Client: The target is a bacterial Nudix hydrolase domain-containing protein.

Target sequence: MSGHAQKPFGVSVLVFIKDDQDRFLMLKRTRAPNFNCWTPLGGKVEIDEGESPHDCAVREVFEEAGMTIGTNDLHLFGMISEKNYEGEKHWLMFLFECKKTIDFHPEVMEEGHFDFFSRAEIDDLPDEELPETDRQGLWASYDKYHTRFVALKADCDPKKKLEIIVEESF

Starting binder: MSFAQFARLGNHFREILASEKVSLSRGKKAYRRMTRFIDRNAGVKDPDFKRMRRLMKKAAANFEKRLQ

Here is the predicted structure of the unmutated complex.
């Protein structure tokens, strides 16, 4: 009898979008995961519909920020396997850099609000407003790999010290 | 936001809500996003925006009936 209370597993994307001043579009979240934190724009892949991560990124950027892009405006620079994020579920995350800049301040469509941060300003965010996995893994990975590719594995159980391992890079 | 962009988003949400091909979960997400989109733009007095909001409200009402 396997299959008792299988921990949920999600597939999601994050999209790194910049303006013409090299500042990143960030969303202040009002729901878990990452409640009250600044994160890149993203969302869940519609797995029941067979949505690809690229198509999800295009859709989420359009639905949340009102910005129109195509899949050829995206570079997939990474993936992260997150175990036990916030003690709730596992995630398989796909990381995209958007090659197209944004030239307007998006209005909030659903939750939170948007603002723009330089890379240095992101480092200066309080720990309460930037997820530990983002500070230690996501942003370090962006800095090194945003024009290339990295695969990460992370044990994100909040009862443990965060452990992040580079499994592959190109 | 320009009317062209407002209409593109409004039409996008309306198409999702009218589709029989999308899952209930996706439909509910689109409904929630569209409803908030209407609310955030409720003060825009431009006649084209008003017409688009009416179309979105009708799509929302039709989707609500399907949830019954």
């Amino acid at each position: 009898m396997s299959g008792h209370a299988q921990k949920p597993f999600g597939v999601s994307v994050l999209v790194f979008i910049k303006d013409d001043q090299d500042r990143f579009l960030m969303l202040k979240r009002t729901r878990a995961p990452n409640f009250n934190c600044w994160t890149p724009l993203g969302g869940k892949v519609e797995i029941d519909e067979g949505e690809s991560p690229h198509d999800c990124a295009v859709r989420e950027v359009f639905e949340e920020a009102g910005m129109t892009i195509g899949t050829n405006d995206l570079h997939l620079f990474g993936m992260i396997s997150e175990k036990n994020y916030e003690g709730e579920k596992h995630w398989l995350m796909f990381l995209f850099e958007c090659k197209k800049t944004i030239d307007f301040h998006p209005e909030v469509m659903e939750e939170g609000h948007f603002d723009f941060f330089s890379r240095a300003e992101i480092d200066d965010l309080p720990d309460e407003e930037l997820p530990e996995t983002d500070r230690q893994g996501l942003w370090a990975s962006y800095d090194k790999y945003h024009t290339r590719f990295v695969a990460l594995k992370a044990d994100c159980d909040p009862k443990k010290k965060l452990e992040i391992i580079v499994e592959e890079s190109f | 936001m320009s009317f062209a962009q407002f209409a593109r988003l409004g039409n996008h949400f309306r198409e999702i809500l009218a589709s029989e091909k999308v899952s209930l979960s996706r439909g509910k997400k689109a409904y929630r996003r569209m409803t908030r989109f209407i609310d955030r733009n409720a003060g825009v007095k431009d006649p084209d925006f008003k017409r688009m909001r009416r179309l979105m409200k009708k799509a929302a009402a039709n989707f609500e009936k399907r949830l019954q």

Consultant: Every structure and binding outcome here is a computational prediction, with no assay behind it.

Client: I only have budget for mutants that improve binding. Does a binder with tyrosine in place of His12 and histidine in place of Arg26 qualify?

Consultant: It qualifies; predicted binding goes up. Tyr12, in the binder's first helix, keeps histidine's contacts with target Phe62 and Glu63. His26, in the second helix, trades salt bridges to target Glu49 and Glu63 for hydrogen bonds and rests against target Arg59, possibly relieving charge repulsion. Neither substitution can be credited alone. This mutant becomes the reference, the best design so far, on which we build.

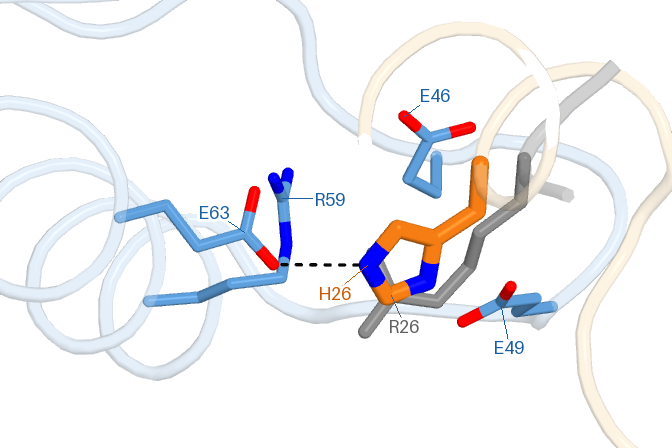
Histidine (orange) in place of Arg26 (gray), with target Glu46, Glu49, Arg59 and Glu63 in blue. In every panel, a dashed line is a polar contact in that particular model; the text counts only contacts that most of the models share.

Client: How does serine in place of Asn41 look for binding?

Consultant: Very poor; predicted binding deteriorates sharply, and no reliable complex emerges. Asn41, in the second helix, has no lasting target contact, so the contacts don't explain this.

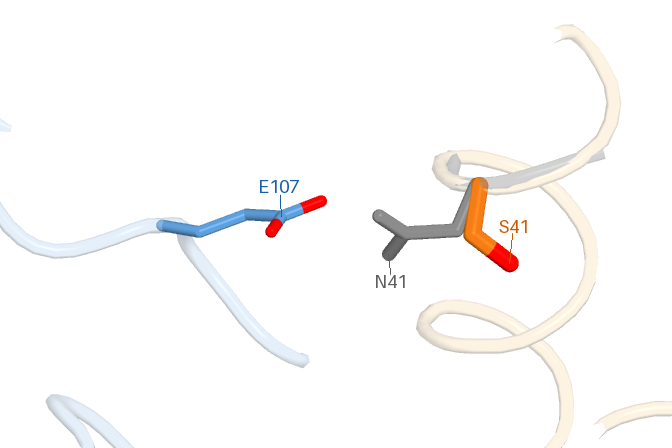
Serine in place of Asn41, overlaid on the reference pose, with target Glu107.

Client: Evaluate the effect of tyrosine in place of Arg36 on affinity.

Consultant: No discernible effect is predicted. This second-helix position still lies against target Met109 and Glu110 but loses its salt bridge to Glu111, which binder Arg33 picks up. The changes may cancel out, and the reference stands.

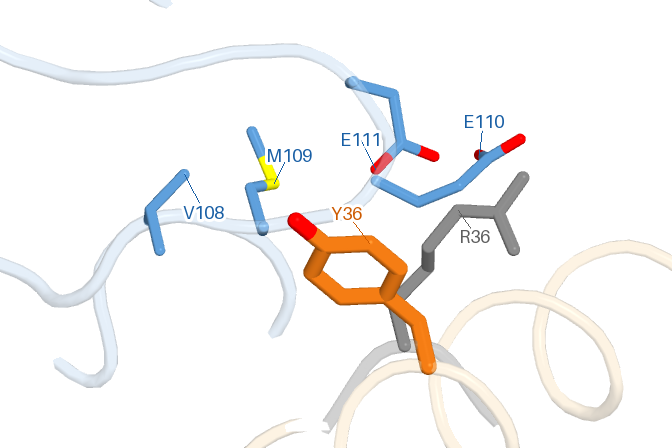
Tyrosine in place of Arg36, with target Met109, Glu110 and Glu111.

Client: Tell me whether the mutant with asparagine in place of Tyr12 gains or loses affinity.

Consultant: It loses predicted affinity heavily, leaving its placement uncertain. Asparagine is probably too short to cover target Phe62 and hydrogen-bond to Glu63 as both tyrosine and histidine do.

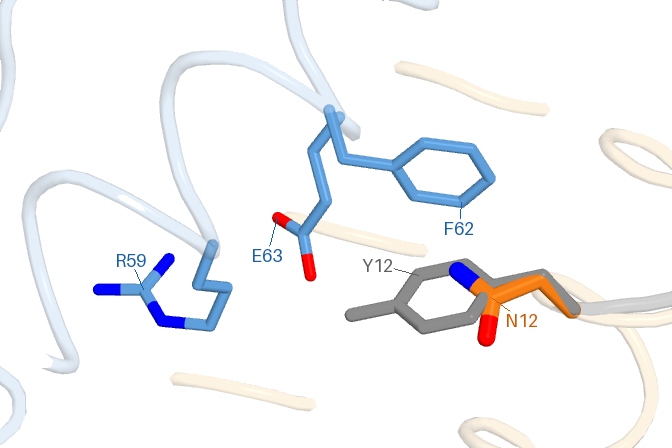
Asparagine in place of Tyr12, overlaid on the reference pose, with target Phe62 and Glu63.

Client: Does lysine in place of Arg8 qualify for my budget?

Consultant: It doesn't; predicted binding is flat. From the first helix, either long, positive side chain touches target Phe62 and hydrogen-bonds to Thr68. The binder keeps Arg8.

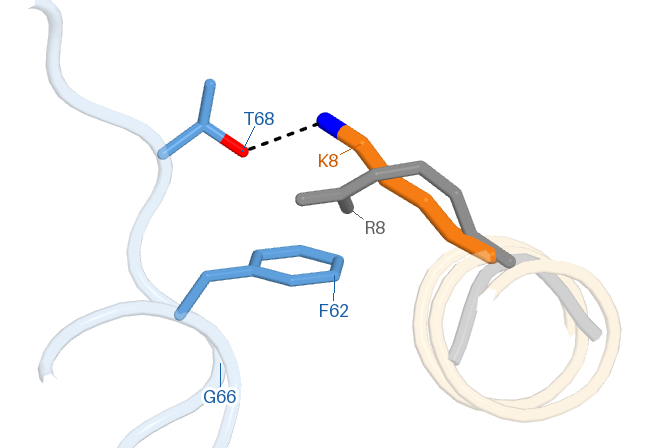
Lysine in place of Arg8, with target Phe62, Gly66 and Thr68.

Client: How does lysine in place of Arg33 look?

Consultant: Very poor; modelled binding falls steeply, with no dependable pose. Arg33, in the second helix, forms salt bridges with target Glu60, Glu63, Glu64 and Glu110. Lysine keeps the charge, but its small amino group probably cannot span that cluster like arginine's broad guanidinium group.

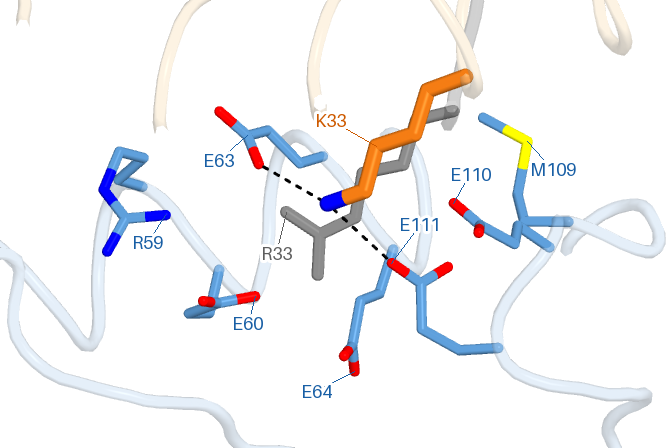
Lysine in place of Arg33, with target Glu60, Glu63, Glu64 and Glu110.

Client: Evaluate isoleucine in place of Arg33 together with leucine in place of Asn41.

Consultant: Computed affinity decreases greatly, and the binder cannot be placed with confidence. Isoleucine cannot make arginine's salt bridges, a plausible cause. But binder position 41 is also sensitive despite lacking steady contacts, so either substitution could be responsible.

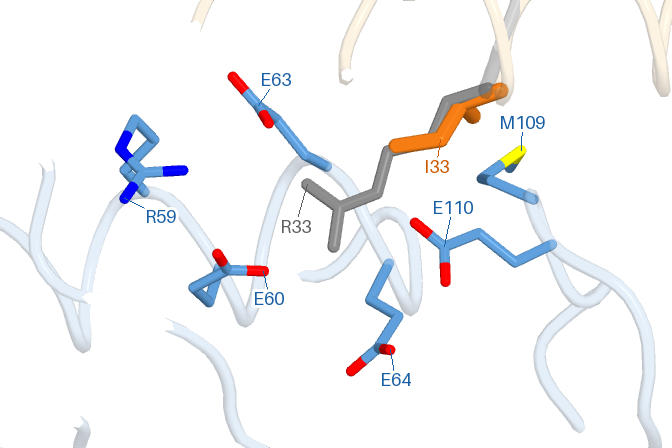
Isoleucine in place of Arg33, overlaid on the reference pose, with target Glu60, Glu63, Glu64 and Glu110.

Client: With isoleucine in place of Leu9 and tyrosine in place of Phe13, is affinity gained or lost?

Consultant: A large loss is predicted, without a convincing complex. In the reference's first helix, Leu9 touches target Phe62, Gly66 and Met109, while Phe13 meets target Glu63. Different branching or an added hydroxyl might disturb that fit, but their effects can't be separated.

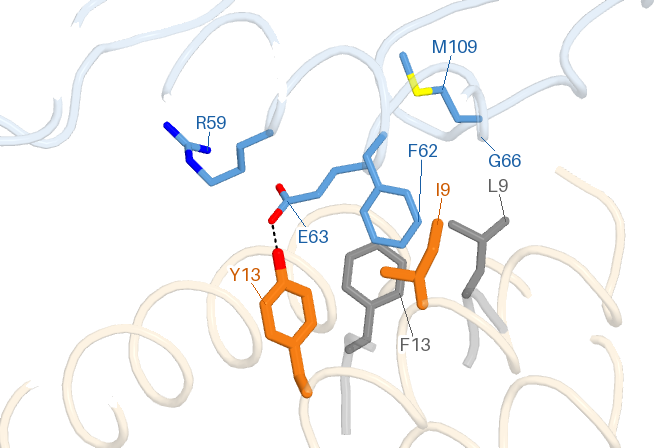
Isoleucine in place of Leu9 and tyrosine in place of Phe13, with target Phe62, Glu63, Gly66 and Met109.

Client: Is methionine in place of Arg32 worth my budget?

Consultant: No; predicted binding goes far down, and the pose becomes unreliable. Arg32, in the second helix, sits near the target's like-charged Arg31 but pairs with its Glu110. Losing that attraction may outweigh any relief from repulsion.

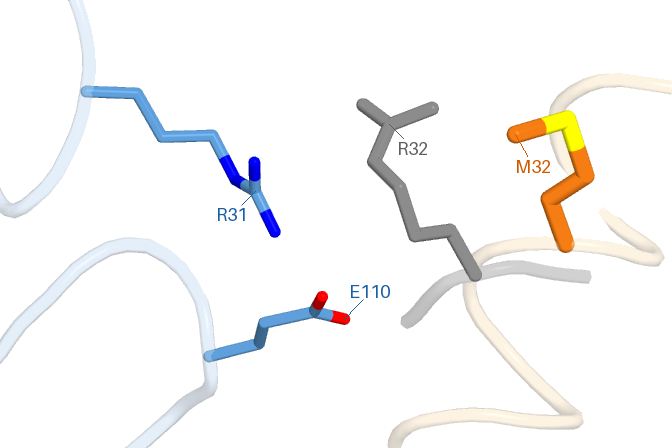
Methionine in place of Arg32, with target Arg31 and Glu110.

Client: How does glutamate in place of Arg33 look?

Consultant: Very poor; binding is expected to deteriorate badly, and no clear arrangement emerges. A negative charge would face the target glutamates that arginine bridges, presumably turning attraction into repulsion.

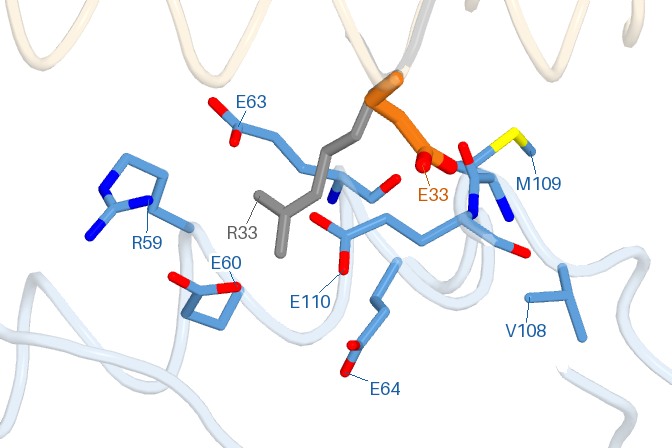
Glutamate in place of Arg33, overlaid on the reference pose, with target Glu60, Glu63, Glu64 and Glu110.

Client: Evaluate phenylalanine in place of Arg36.

Consultant: Predicted affinity increases. The ring keeps contact with target Met109 and Glu110 and adds Val108, while binder Arg33 takes over the salt bridge to target Glu111. Tyrosine gives neither the Val108 contact nor a gain, suggesting that a fully nonpolar ring fits better. This is the new reference.

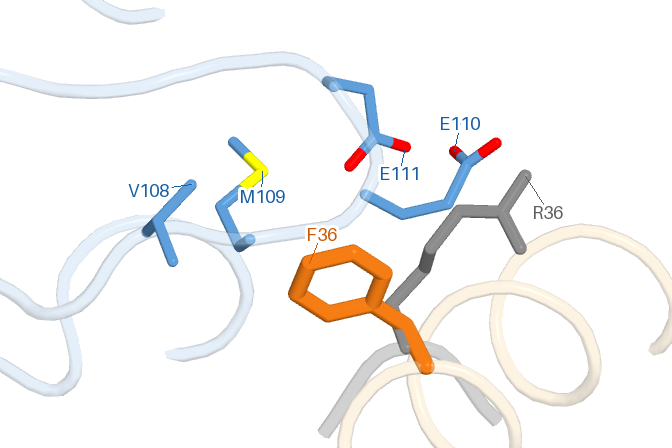
Phenylalanine in place of Arg36, with target Val108, Met109, Glu110 and Glu111.

Client: Does the mutant with tryptophan in place of Leu9 gain or lose affinity?

Consultant: Neither; computed affinity is essentially unchanged. Leucine here touches only target Phe62. Tryptophan adds a hydrogen bond to that residue's backbone and reaches target Ala65, Gly66 and Glu107. The contacts don't explain the lack of benefit, and Leu9 stays.

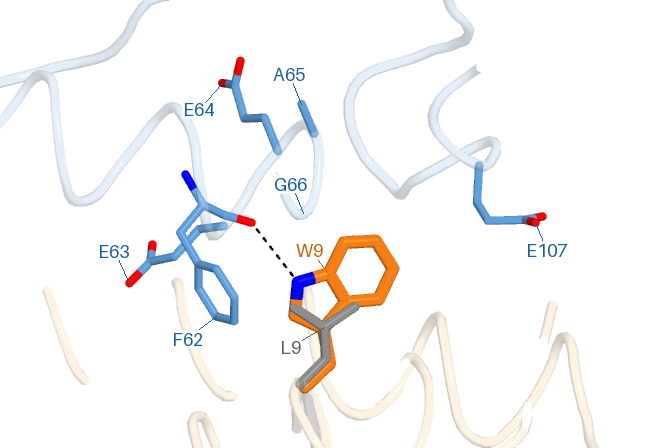
Tryptophan in place of Leu9, with target Phe62, Ala65, Gly66 and Glu107.

Client: Does asparagine in place of Ser23 earn a place in my budget?

Consultant: It doesn't; predicted binding drops sharply. This loop position still holds target Glu49, but its hydrogen bond to target Glu46 disappears, as do those from binder Ser25 and His26. Serine's small size probably lets that network form.

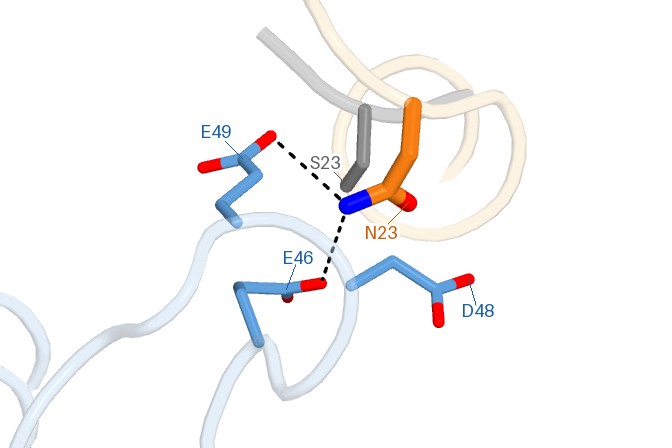
Asparagine in place of Ser23, with target Glu46, Asp48 and Glu49.

Client: How does leucine in place of Phe37 look?

Consultant: Promising: modelled binding improves. Phe37, in the second helix, only grazes target Val108, and leucine makes no persistent contact. Binder Ser23 even loses its hydrogen bond to target Glu46, so the contacts leave the gain unexplained. Leu37 joins the reference.

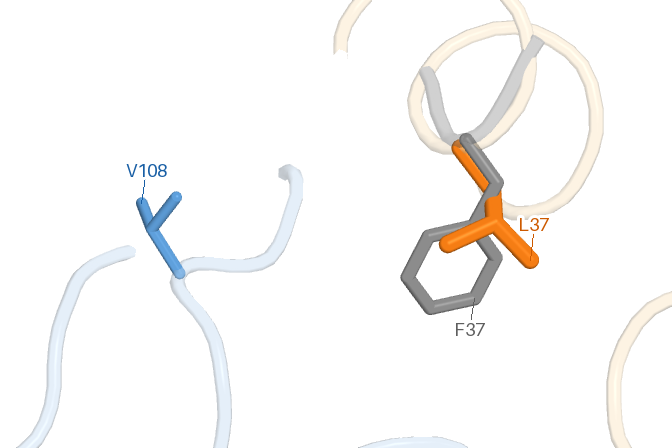
Leucine in place of Phe37, with target Val108.

Client: Evaluate alanine in place of Met1.

Consultant: There is no discernible effect on predicted affinity. The binder's terminal methionine leans on target Glu107 and hydrogen-bonds to it through its own backbone, whereas alanine hardly reaches it. Those contacts seem to matter little. Met1 stays.

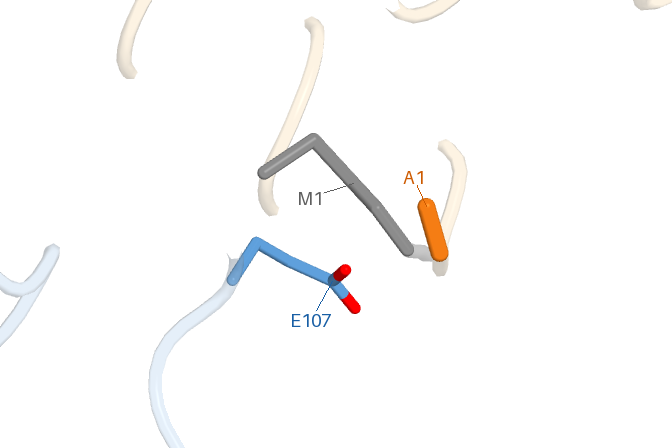
Alanine in place of Met1, with target Glu107.

Client: Tell me whether aspartate in place of Phe36 gains or loses affinity.

Consultant: It loses a great deal of predicted affinity, and the pose is unresolved. Aspartate likely forfeits the ring's packing against target Val108 and Met109 while bringing negative charge near Glu110.

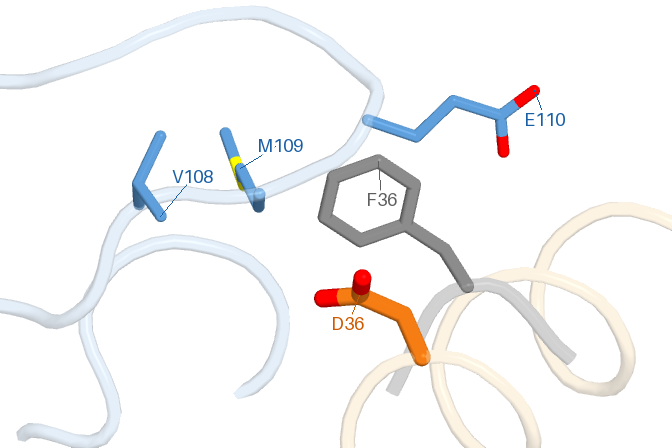
Aspartate in place of Phe36, with target Val108, Met109 and Glu110.

Client: On the current reference, does tryptophan in place of Leu9 qualify for my budget?

Consultant: It qualifies; predicted binding goes up. Where leucine meets only target Phe62, tryptophan again hydrogen-bonds to that backbone and reaches Ala65, Gly66 and Glu107. Now it also touches target Met109, as do binder Arg33 and Leu37. Only Leu37 distinguishes this from the earlier tryptophan mutant, so the smaller residue may let these side chains close around Met109. Trp9 joins the reference.

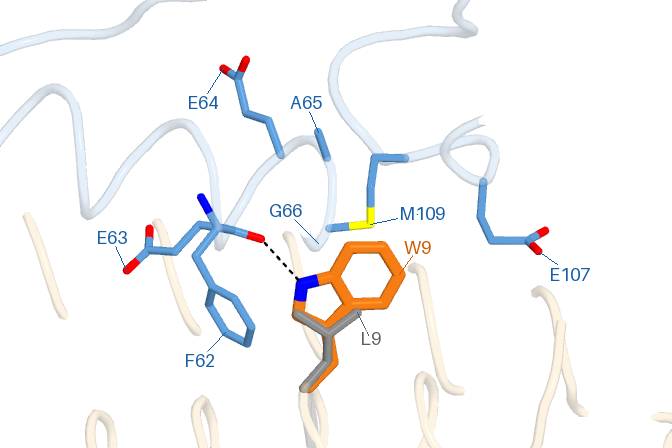
Tryptophan in place of Leu9, with target Phe62, Ala65, Gly66, Glu107 and Met109.

Client: How does asparagine in place of Phe36 look?

Consultant: Very poor; computed binding deteriorates severely, with no trustworthy complex. Asparagine is neutral yet fails like aspartate, suggesting that a short polar side chain cannot replace the ring against target Val108, Met109 and Glu110.

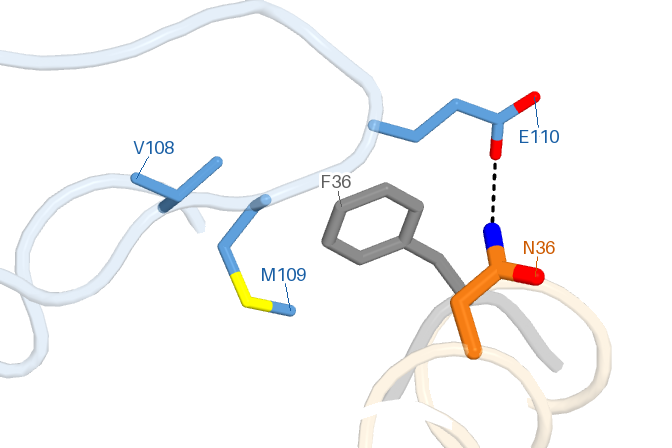
Asparagine in place of Phe36, with target Val108, Met109 and Glu110.

Client: Which design is best overall?

Consultant: The one carrying Trp9, Tyr12, His26, Phe36 and Leu37, which is predicted to bind far better than the start, with a confidently modelled interface.

Its sequence: MSFAQFARWGNYFREILASEKVSLSHGKKAYRRMTFLIDRNAGVKDPDFKRMRRLMKKAAANFEKRLQ

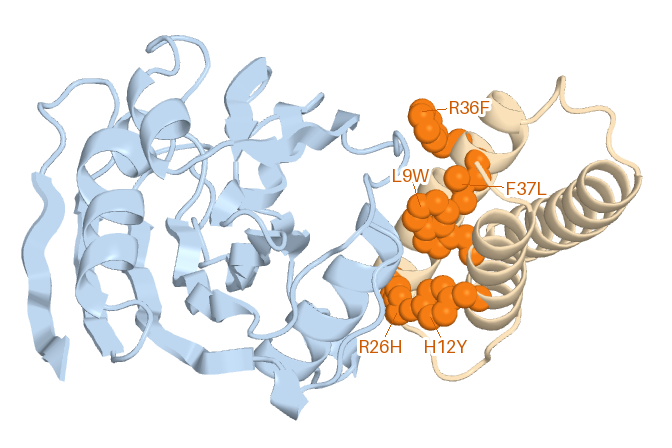
The final complex, with the target pale blue, the binder pale orange and side chains that differ from the start as orange spheres.

Client: What does this target want from a binder?

Consultant: The predictions favor matching its glutamates with specific partners. On the binder, that means arginine at 33 for the cluster around target Glu60, Glu63 and Glu64, arginine retained at 32, and a small serine at 23 beside target Glu46 and Glu49. Binder Tyr12 and His26, favored as a pair, offer rings that both pack and hydrogen-bond.

Around target Phe62, Val108 and Met109, they favor nonpolar packing: binder phenylalanine at 36, leucine at 37 and tryptophan at 9, which helps only with Leu37 present.

They disfavor short polar residues at binder positions 12 and 36, asparagine at 23, methionine at 32, serine at 41, and isoleucine at 9 paired with tyrosine at 13. They also disfavor every replacement tried for Arg33, even lysine with its matching charge.